Side-chain preferences of a minibinder against beta-soluble NSF attachment protein

The binder covers a largely helical surface of beta-soluble NSF attachment protein from Percomorphaceae, where aliphatic and aromatic side chains lie among charged ones. All structures and outcomes described here are model predictions, and experiments might show different effects on binding.

Target sequence: MGRFTIAAKHHITIAEIYESELVDIEKVAMSTMDNPLLKYNAKEYFFKASLCHFIVDELNAKLAIEKYEEMFPAFTDSRELKLLKKLLEAHEEQNSEAFTEAVKEFDSVSRLDQWLTTMLLRIKKTIQGDAGDLK

Starting binder sequence: MSESSSEARIRLLMRLQELLENNGGEENDEQILQIAQALIEQIMNNFFRDLDGEPDGEDEREELFS

Co-folded model of the target and the binder:
């Protein structure tokens, strides 16, 4: 009872922050993607925006990724997008082992920063107990 | 109180737009990168602030990989 109420409150707070920060992350990504020097950084920005969509739900993430690939074709070949697709598949199958292995592989090439660690853990936790309740 | 954080973000976004509009070639590229990075850091820090309690990266990393 109390744990469920606390989880629901955190979900609402995350959703509120999501929309604001998602808009701002996307603005930064779009501002950098057409600049020859700065487009190198745009992959990271679109990756982080995609994870923000993923926190909301799987469908939001899939739609966002399709949009970002159309806007920024270089994103399609990125390690970041390849990870996102593996995570979506694992999450849809409720397969936390596959989720963990995909994250470990990504981390082994480039260590996760704190923000990515926190976001990926939050997403992983939705697989097992409350995956159906977070839609 | 947290309104000053949102105001800073808006000012950085406006500055980014100005630099992009006035970038006649490459002259503003370094400033644009610095502003974009500062924006992303601020946005990410707001995420941590709103998650109730400060994340412990070592504990979370262990839990993520468990």
């Amino acid at each position: 009872m109390g744990r469920f109420t606390i989880a629901a409150k955190h979900h609402i707070t995350i959703a509120e922050i999501y929309e604001s920060e998602l808009v701002d992350i996307e603005k930064v990504a779009m501002s950098t993607m057409d600049n020859p020097l700065l487009k190198y950084n745009a992959k990271e920005y679109f990756f982080k925006a995609s994870l923000c969509h993923f926190i909301v739900d799987e469908l939001n993430a899939k739609l966002a990724i399709e949009k970002y690939e159309e806007m920024f074709p270089a994103f399609t070949d990125s390690r970041e997008l390849k990870l996102l697709k593996k995570l979506l598949e694992a999450h849809e199958e409720q397969n936390s082992e596959a989720f963990t292995e995909a994250v470990k592989e990504f981390d082994s090439v480039s260590r996760l920063d704190q923000w990515l660690t926190t976001m990926l853990l939050r997403i992983k936790k939705t697989i097992q107990g409350d995956a159906g309740d977070l839609k | 109180m947290s309104e000053s954080s949102s105001e800073a973000r808006i000012r950085l976004l406006m500055r980014l737009q100005e630099l992009l509009e006035n970038n006649g070639g490459e002259e503003n590229d370094e400033q644009i990168l610095q502003i974009a990075q500062a924006l992303i850091e601020q946005i990410m820090n707001n995420f941590f602030r709103d998650l109730d309690g400060e994340p412990d990266g070592e504990d979370e990393r262990e839990e993520l990989f468990s």

The binder has 66 residues and three helices. Helix 1 lies along the target's S20 to S31, helix 2 crosses I25, V28, L38, Y45 and W115, and helix 3 meets V103, L121 and their neighbours. Each step edits the binder and is compared with the reference, the best design so far, initially the starting sequence. Edits come in pairs, so their individual effects can only be inferred.

Step 1. The first pair is R9K/F48L. In helix 1, R9 hydrogen-bonds to the target's S20 and forms a salt bridge with D24; in helix 2, F48 rests on the target's W115 and T118. The pair is predicted to strengthen binding and becomes the reference. K9 keeps the arginine's partners and adds a salt bridge to E21, while L48 covers the same residues as phenylalanine. Pairing one positive charge with two carboxylates may contribute to the gain.

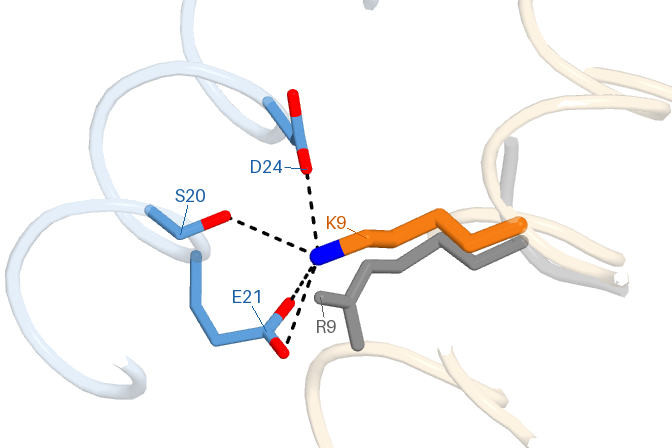
R9K beside target S20, E21 and D24, with the old side chain gray, the new one orange and the target's residues blue. Here and below, any dashes link polar atoms that lie close in one sampled model; the text goes by what most predictions agree on, which may be fewer bonds.

Step 2. L16A/N23Q alters a helix 1 leucine that grazes the target's V28 and S31, and a loop asparagine that just reaches its N35. Binding is predicted to weaken greatly, and the reference stands. The variant has no reliable placement on the target. Such light contacts hardly explain the loss, although leucine may also support the binder's own fold.

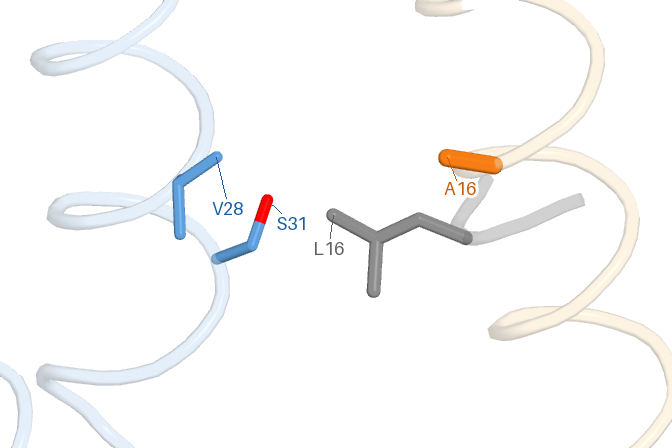
L16A near target V28 and S31, with the variant laid onto the earlier design's pose.

Step 3. L33Y/Q37V changes helix 2, where L33 lies against the target's L38 and N41, and Q37 brushes N41 and Y45. These edits are expected to hurt and are dropped. Y33 retains both partners, whereas V37 keeps only a faint contact with Y45. The tyrosine adds bulk without finding a new partner, and valine's low helix propensity may be a further cost.

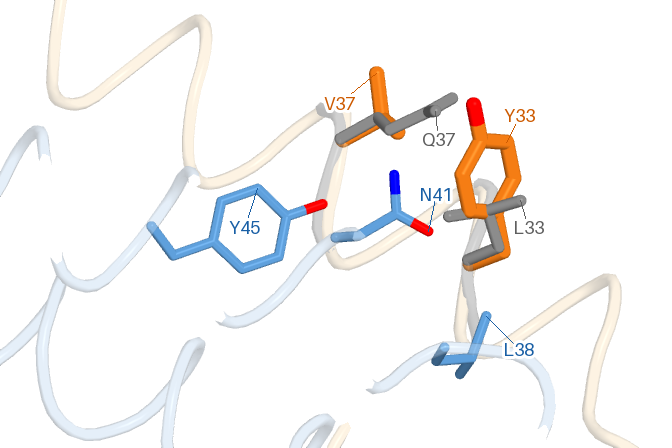
L33Y/Q37V with target L38, N41 and Y45.

Step 4. E58R/E63I replaces two glutamates in helix 3. E58 forms a salt bridge with the target's R111, while E63 forms one with K125 and leans on L121. Predicted binding is about the same, so the reference is kept. R58 has no persistent partner, and I63 retains only L121. Both salt bridges disappear, suggesting that neither is essential, perhaps because water competes for these charges.

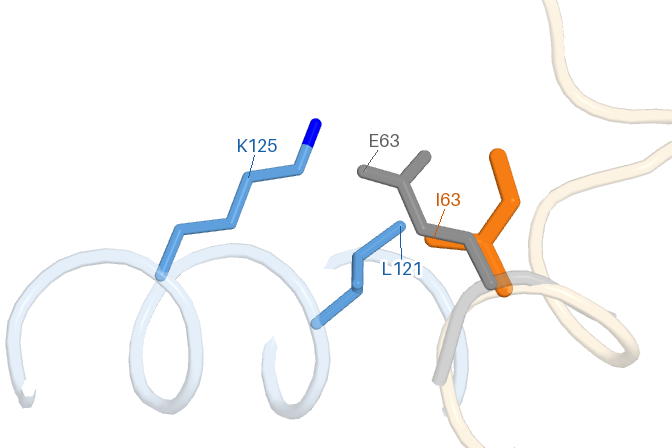
E63I with target L121 and K125.

Step 5. L33M/M44Y revisits the leucine on the target's L38 and N41. It also replaces helix 2's M44, which lies against the target's K48 and W115 and makes a backbone hydrogen bond with the latter. The combination is predicted to weaken binding and is set aside. Y44 preserves these contacts, but M33 loses N41. The binder's A36 and N46 also lose the target's Y45 and E21, respectively, so the rigid ring may shift the helix.

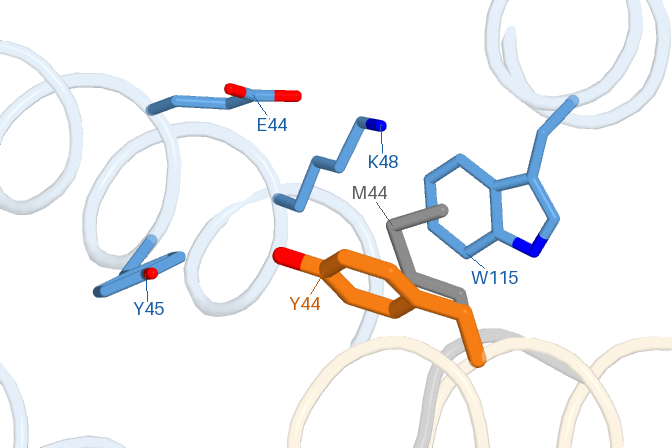
M44Y among target E44, Y45, K48 and W115.

Step 6. M44E/D50R puts an acid in place of the methionine on the target's K48 and W115, and reverses the charge of D50, which touches the target's I17. Little change in binding is expected, and neither edit is retained. E44 still lies on both partners and forms a salt bridge with K48, but approaches the target's acidic D113 and loses the backbone hydrogen bond. R50 stays on I17. Gains and losses may cancel.

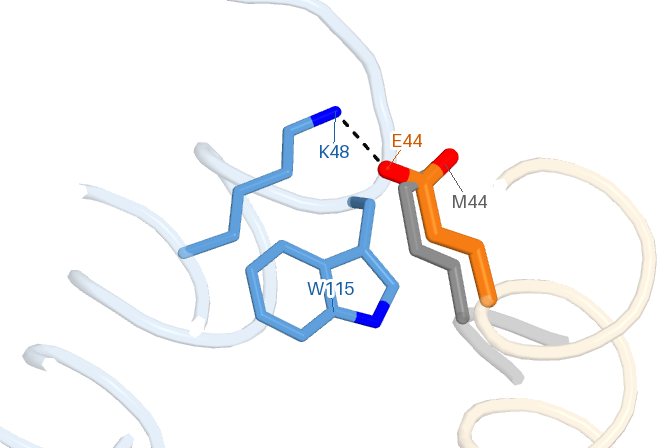
M44E with target K48 and W115.

Step 7. M44D/E63Q places a shorter acid at the site facing the target's K48 and W115, and neutralizes the glutamate beside its L121 and K125. A large weakening of binding is predicted, and the pair is discarded. No dependable pose emerges. Since position 63 tolerated losing its charge in step 4, aspartate is the likelier cause: it favors helices less than glutamate and may be too short to pack here.

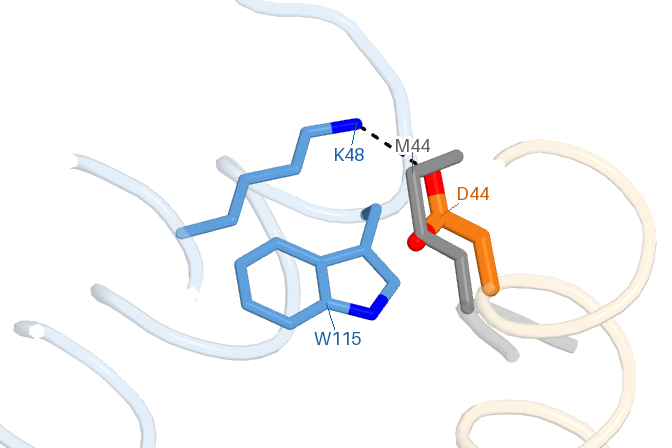
M44D with target K48 and W115.

Step 8. In L16F/L51D, the first leucine lightly touches the target's V28 and S31. The second, in helix 2, rests on the target's R122 and shares a backbone hydrogen bond with it. The edits are expected to hurt, leaving the reference in place. F16 packs more fully and reaches T32, but D51 has no lasting target contact. Losing the leucine's packing may outweigh anything the ring adds, and the nearby arginine yields no salt bridge.

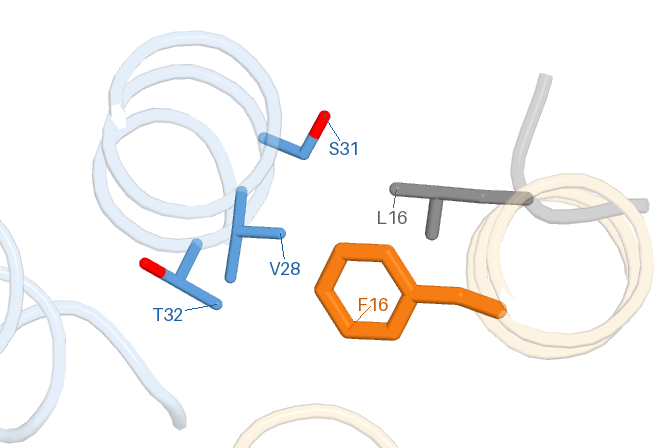
L16F against target V28, S31 and T32.

Step 9. D50Q/E60M removes two negative charges. D50 touches the target's I17, and helix 3's E60 lies on its T118 and L121, hydrogen-bonding to the threonine. Binding is predicted to stay much as it is, and the reference is unchanged. Q50 keeps I17, while M60 keeps the packing without the hydrogen bond. That bond appears dispensable, or is offset by a more hydrophobic contact.

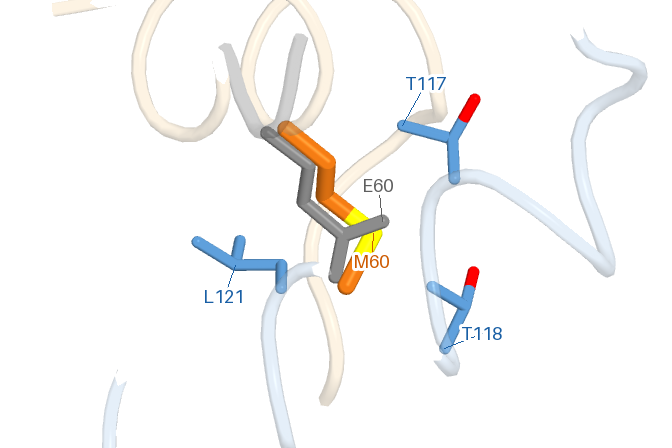
E60M with target T117, T118 and L121.

Step 10. K9A/I32F shortens the lysine that engages the target's S20, E21 and D24, and enlarges a helix 2 isoleucine resting on its L38. The pair is predicted to weaken binding and is not adopted. The variant's position on the target is uncertain. Alanine cannot supply the lysine's salt bridges, and phenylalanine may crowd L38, but the two possibilities cannot be separated.

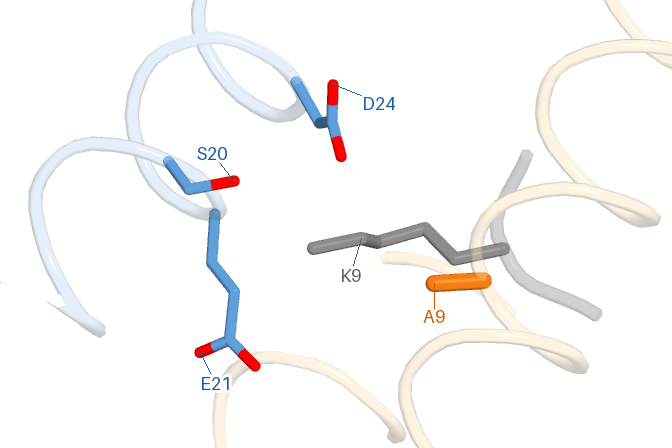
K9A near target S20, E21 and D24.

Step 11. L13F/F47I adds a ring to helix 1 and removes one from helix 2. L13 touches the target's D24, while F47 sits among its Y18, E21, C52 and W115. This exchange is expected to help and gives the new reference. F13 extends across D24, K27 and V28; I47 keeps Y18, E21 and W115, trading C52 for M119. Broader coverage by the ring, a better fit of the branched side chain, or both could account for the gain.

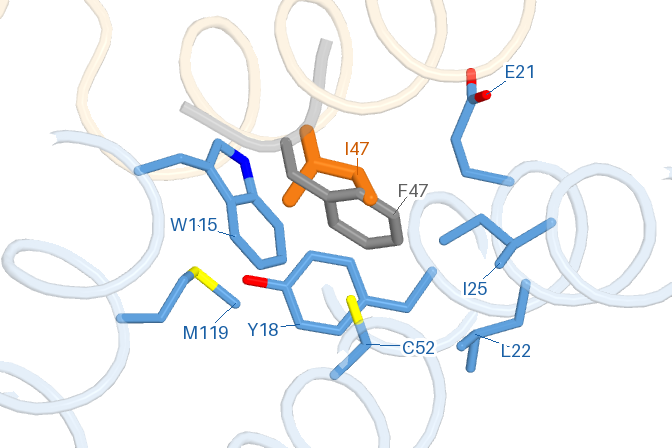
F47I among target Y18, E21, L22, I25, C52, W115 and M119.

Step 12. I40M/G53A changes a helix 2 isoleucine set against the target's I25, V28 and Y45, and a loop glycine with no regular target contact. Stronger binding is predicted, and both edits are carried forward. M40 has the same three partners, and A53 grazes T118 and R122. The binder's L16 and P55 now pack against the target's S31 and Q114, respectively. Flexible methionine may let the surfaces settle together, while alanine may restrain the loop.

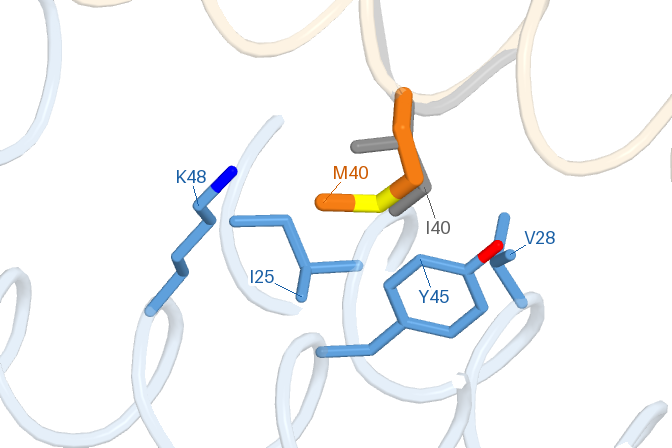
I40M with target I25, V28, Y45 and K48.

Step 13. M40W/A53I enlarges both residues again: the methionine on the target's I25, V28 and Y45, and the alanine skimming its T118 and R122. The pair is expected to hurt greatly and is rejected. I53 packs more fully, but W40 exchanges V28 for K48. The binder's D29 loses its hydrogen bond to the target's N35, and the binder's A36 leaves Y45. The added bulk probably pushes helix 2 out of position.

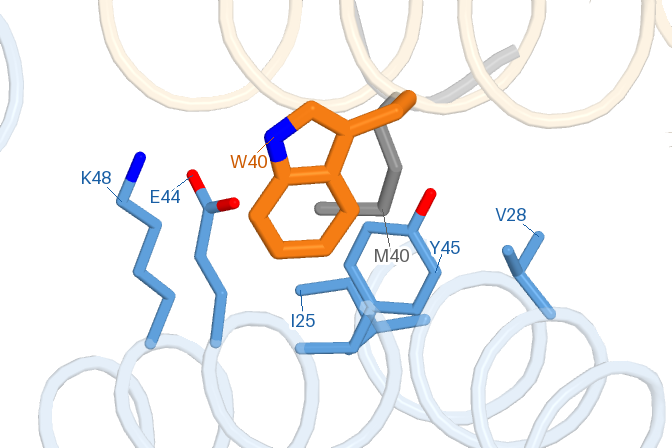
M40W with target I25, V28, E44, Y45 and K48.

Step 14. M44E/D50R returns on the current reference, where M44 still meets the target's K48 and W115, and D50 touches its I17 close to the like-charged E21. Predicted binding is essentially level, and the pair is not kept. E44 forms a salt bridge with K48. R50 forms one with E21, packs on I17 and Y18, and hydrogen-bonds to the I17 backbone. However, the binder's N46 loses its hydrogen bond to E21 and its I47 loses Y18, so new interactions may merely replace old ones.

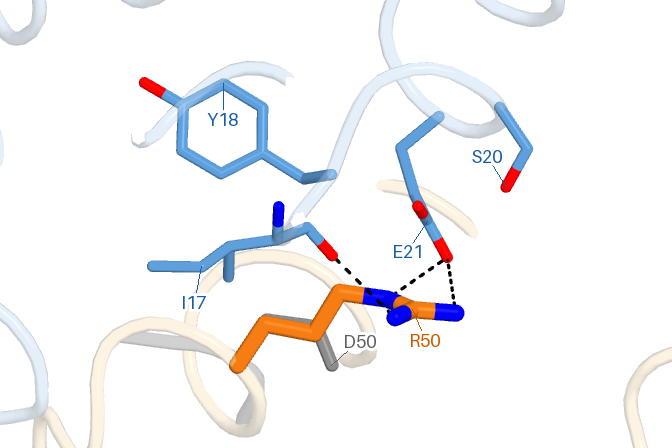
D50R with target I17, Y18, S20 and E21.

Step 15. L33M/F65L edits the leucine on the target's L38 and N41, and a helix 3 phenylalanine covering its V103, K104 and D107. No appreciable effect on binding is predicted, and the reference remains. M33 touches L37 and L38, while L65 keeps only K104. The terminal ring therefore seems dispensable. The tolerance of L33M here also points toward M44Y as the liability in step 5, although the backgrounds differ.

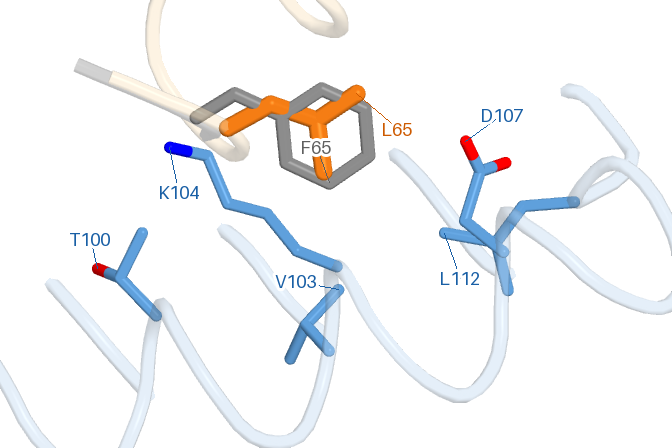
F65L with target T100, V103, K104, D107 and L112.

Step 16. L39F/I47K alters two helix 2 residues: L39 on the target's V28, and I47 among its Y18, E21, C52, W115 and M119. The edits are predicted to weaken binding severely and are abandoned. K47 contacts I17, Y18 and E21 but leaves the other three, as might be expected of a charge avoiding a hydrophobic pocket. F39 spreads onto D24 and V28, which the binder's F13 loses, suggesting that the two rings compete for space.

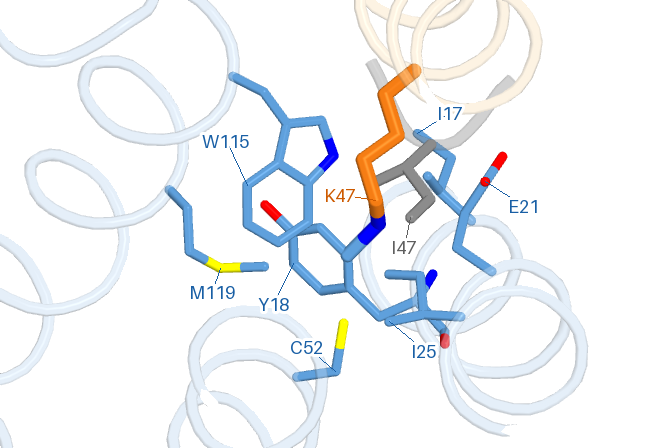
I47K with target I17, Y18, E21, I25, C52, W115 and M119.

Step 17. D29H/R61Q replaces helix 2's D29, hydrogen-bonded to the target's N35, and helix 3's R61, which forms a salt bridge with the target's D107 while lying against the like-charged R111. The expected effect is neutral, and the reference holds. H29 packs on L37 and L38, whereas Q61 only brushes D107, R111 and T117. Packing may compensate for the lost hydrogen bond, and removing the arginine ends a repulsion along with an attraction.

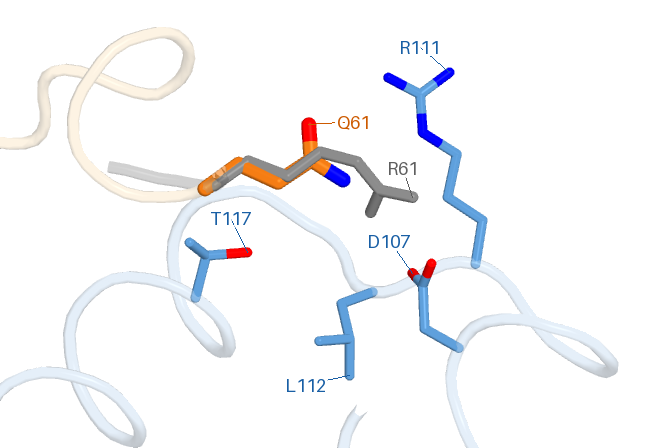
R61Q with target D107, R111, L112 and T117.

Step 18. F13S/L48K puts polar side chains in place of the ring on the target's D24, K27 and V28 and the leucine on its W115 and T118. This is expected to hurt considerably, and the reference is retained. S13 makes no sustained contact, and K48 on the binder keeps only W115. The binder's L16, I47 and P55 each lose a partner too, suggesting that reduced hydrophobic coverage loosens neighbouring parts of the interface.

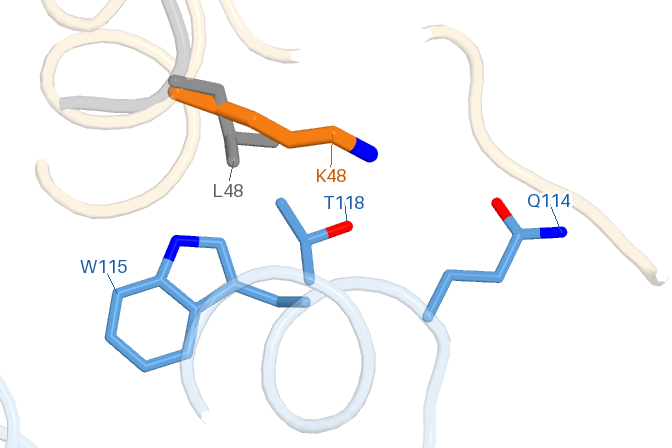
L48K with target Q114, W115 and T118.

The best design overall is the one from step 12, carrying R9K/L13F/I40M/F47I/F48L/G53A. It is predicted to bind much more strongly than the starting design, and its interface is modelled with confidence.

Final binder sequence: MSESSSEAKIRLFMRLQELLENNGGEENDEQILQIAQALMEQIMNNILRDLDAEPDGEDEREELFS

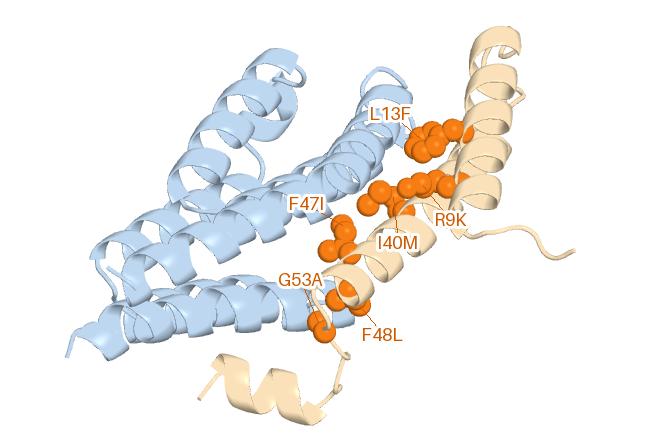
The whole final complex, with the target pale blue, the binder pale orange and the side chains that differ from the start as orange spheres.

The predictions favor a binder whose second helix carries the interface through moderately sized hydrophobic side chains. Methionine at binder position 40 suits the target's I25, V28 and Y45; isoleucine at 47 suits the pocket around Y18, W115 and M119; and leucines at 48 and 51 cover W115, T118 and R122. Position 44 appears to need a long, flexible side chain against the target's K48 and W115, either methionine or glutamate. On helix 1, the favored pattern is lysine at 9 for the target's E21 and D24, phenylalanine at 13 across D24, K27 and V28, and leucine at 16. Alanine suits loop position 53.

Binder positions 29, 50, 58, 60, 61, 63 and 65 appear more permissive, and extra salt bridges do not reliably improve predicted binding. With the caution that every edit has a partner, the predictions argue against added aromatic bulk at 32, 33, 39, 40 and 44, lysine at 47 or 48, aspartate at 44 or 51, and truncation at 9, 13 or 16. They favor keeping the target's hydrophobic surface covered without crowding it.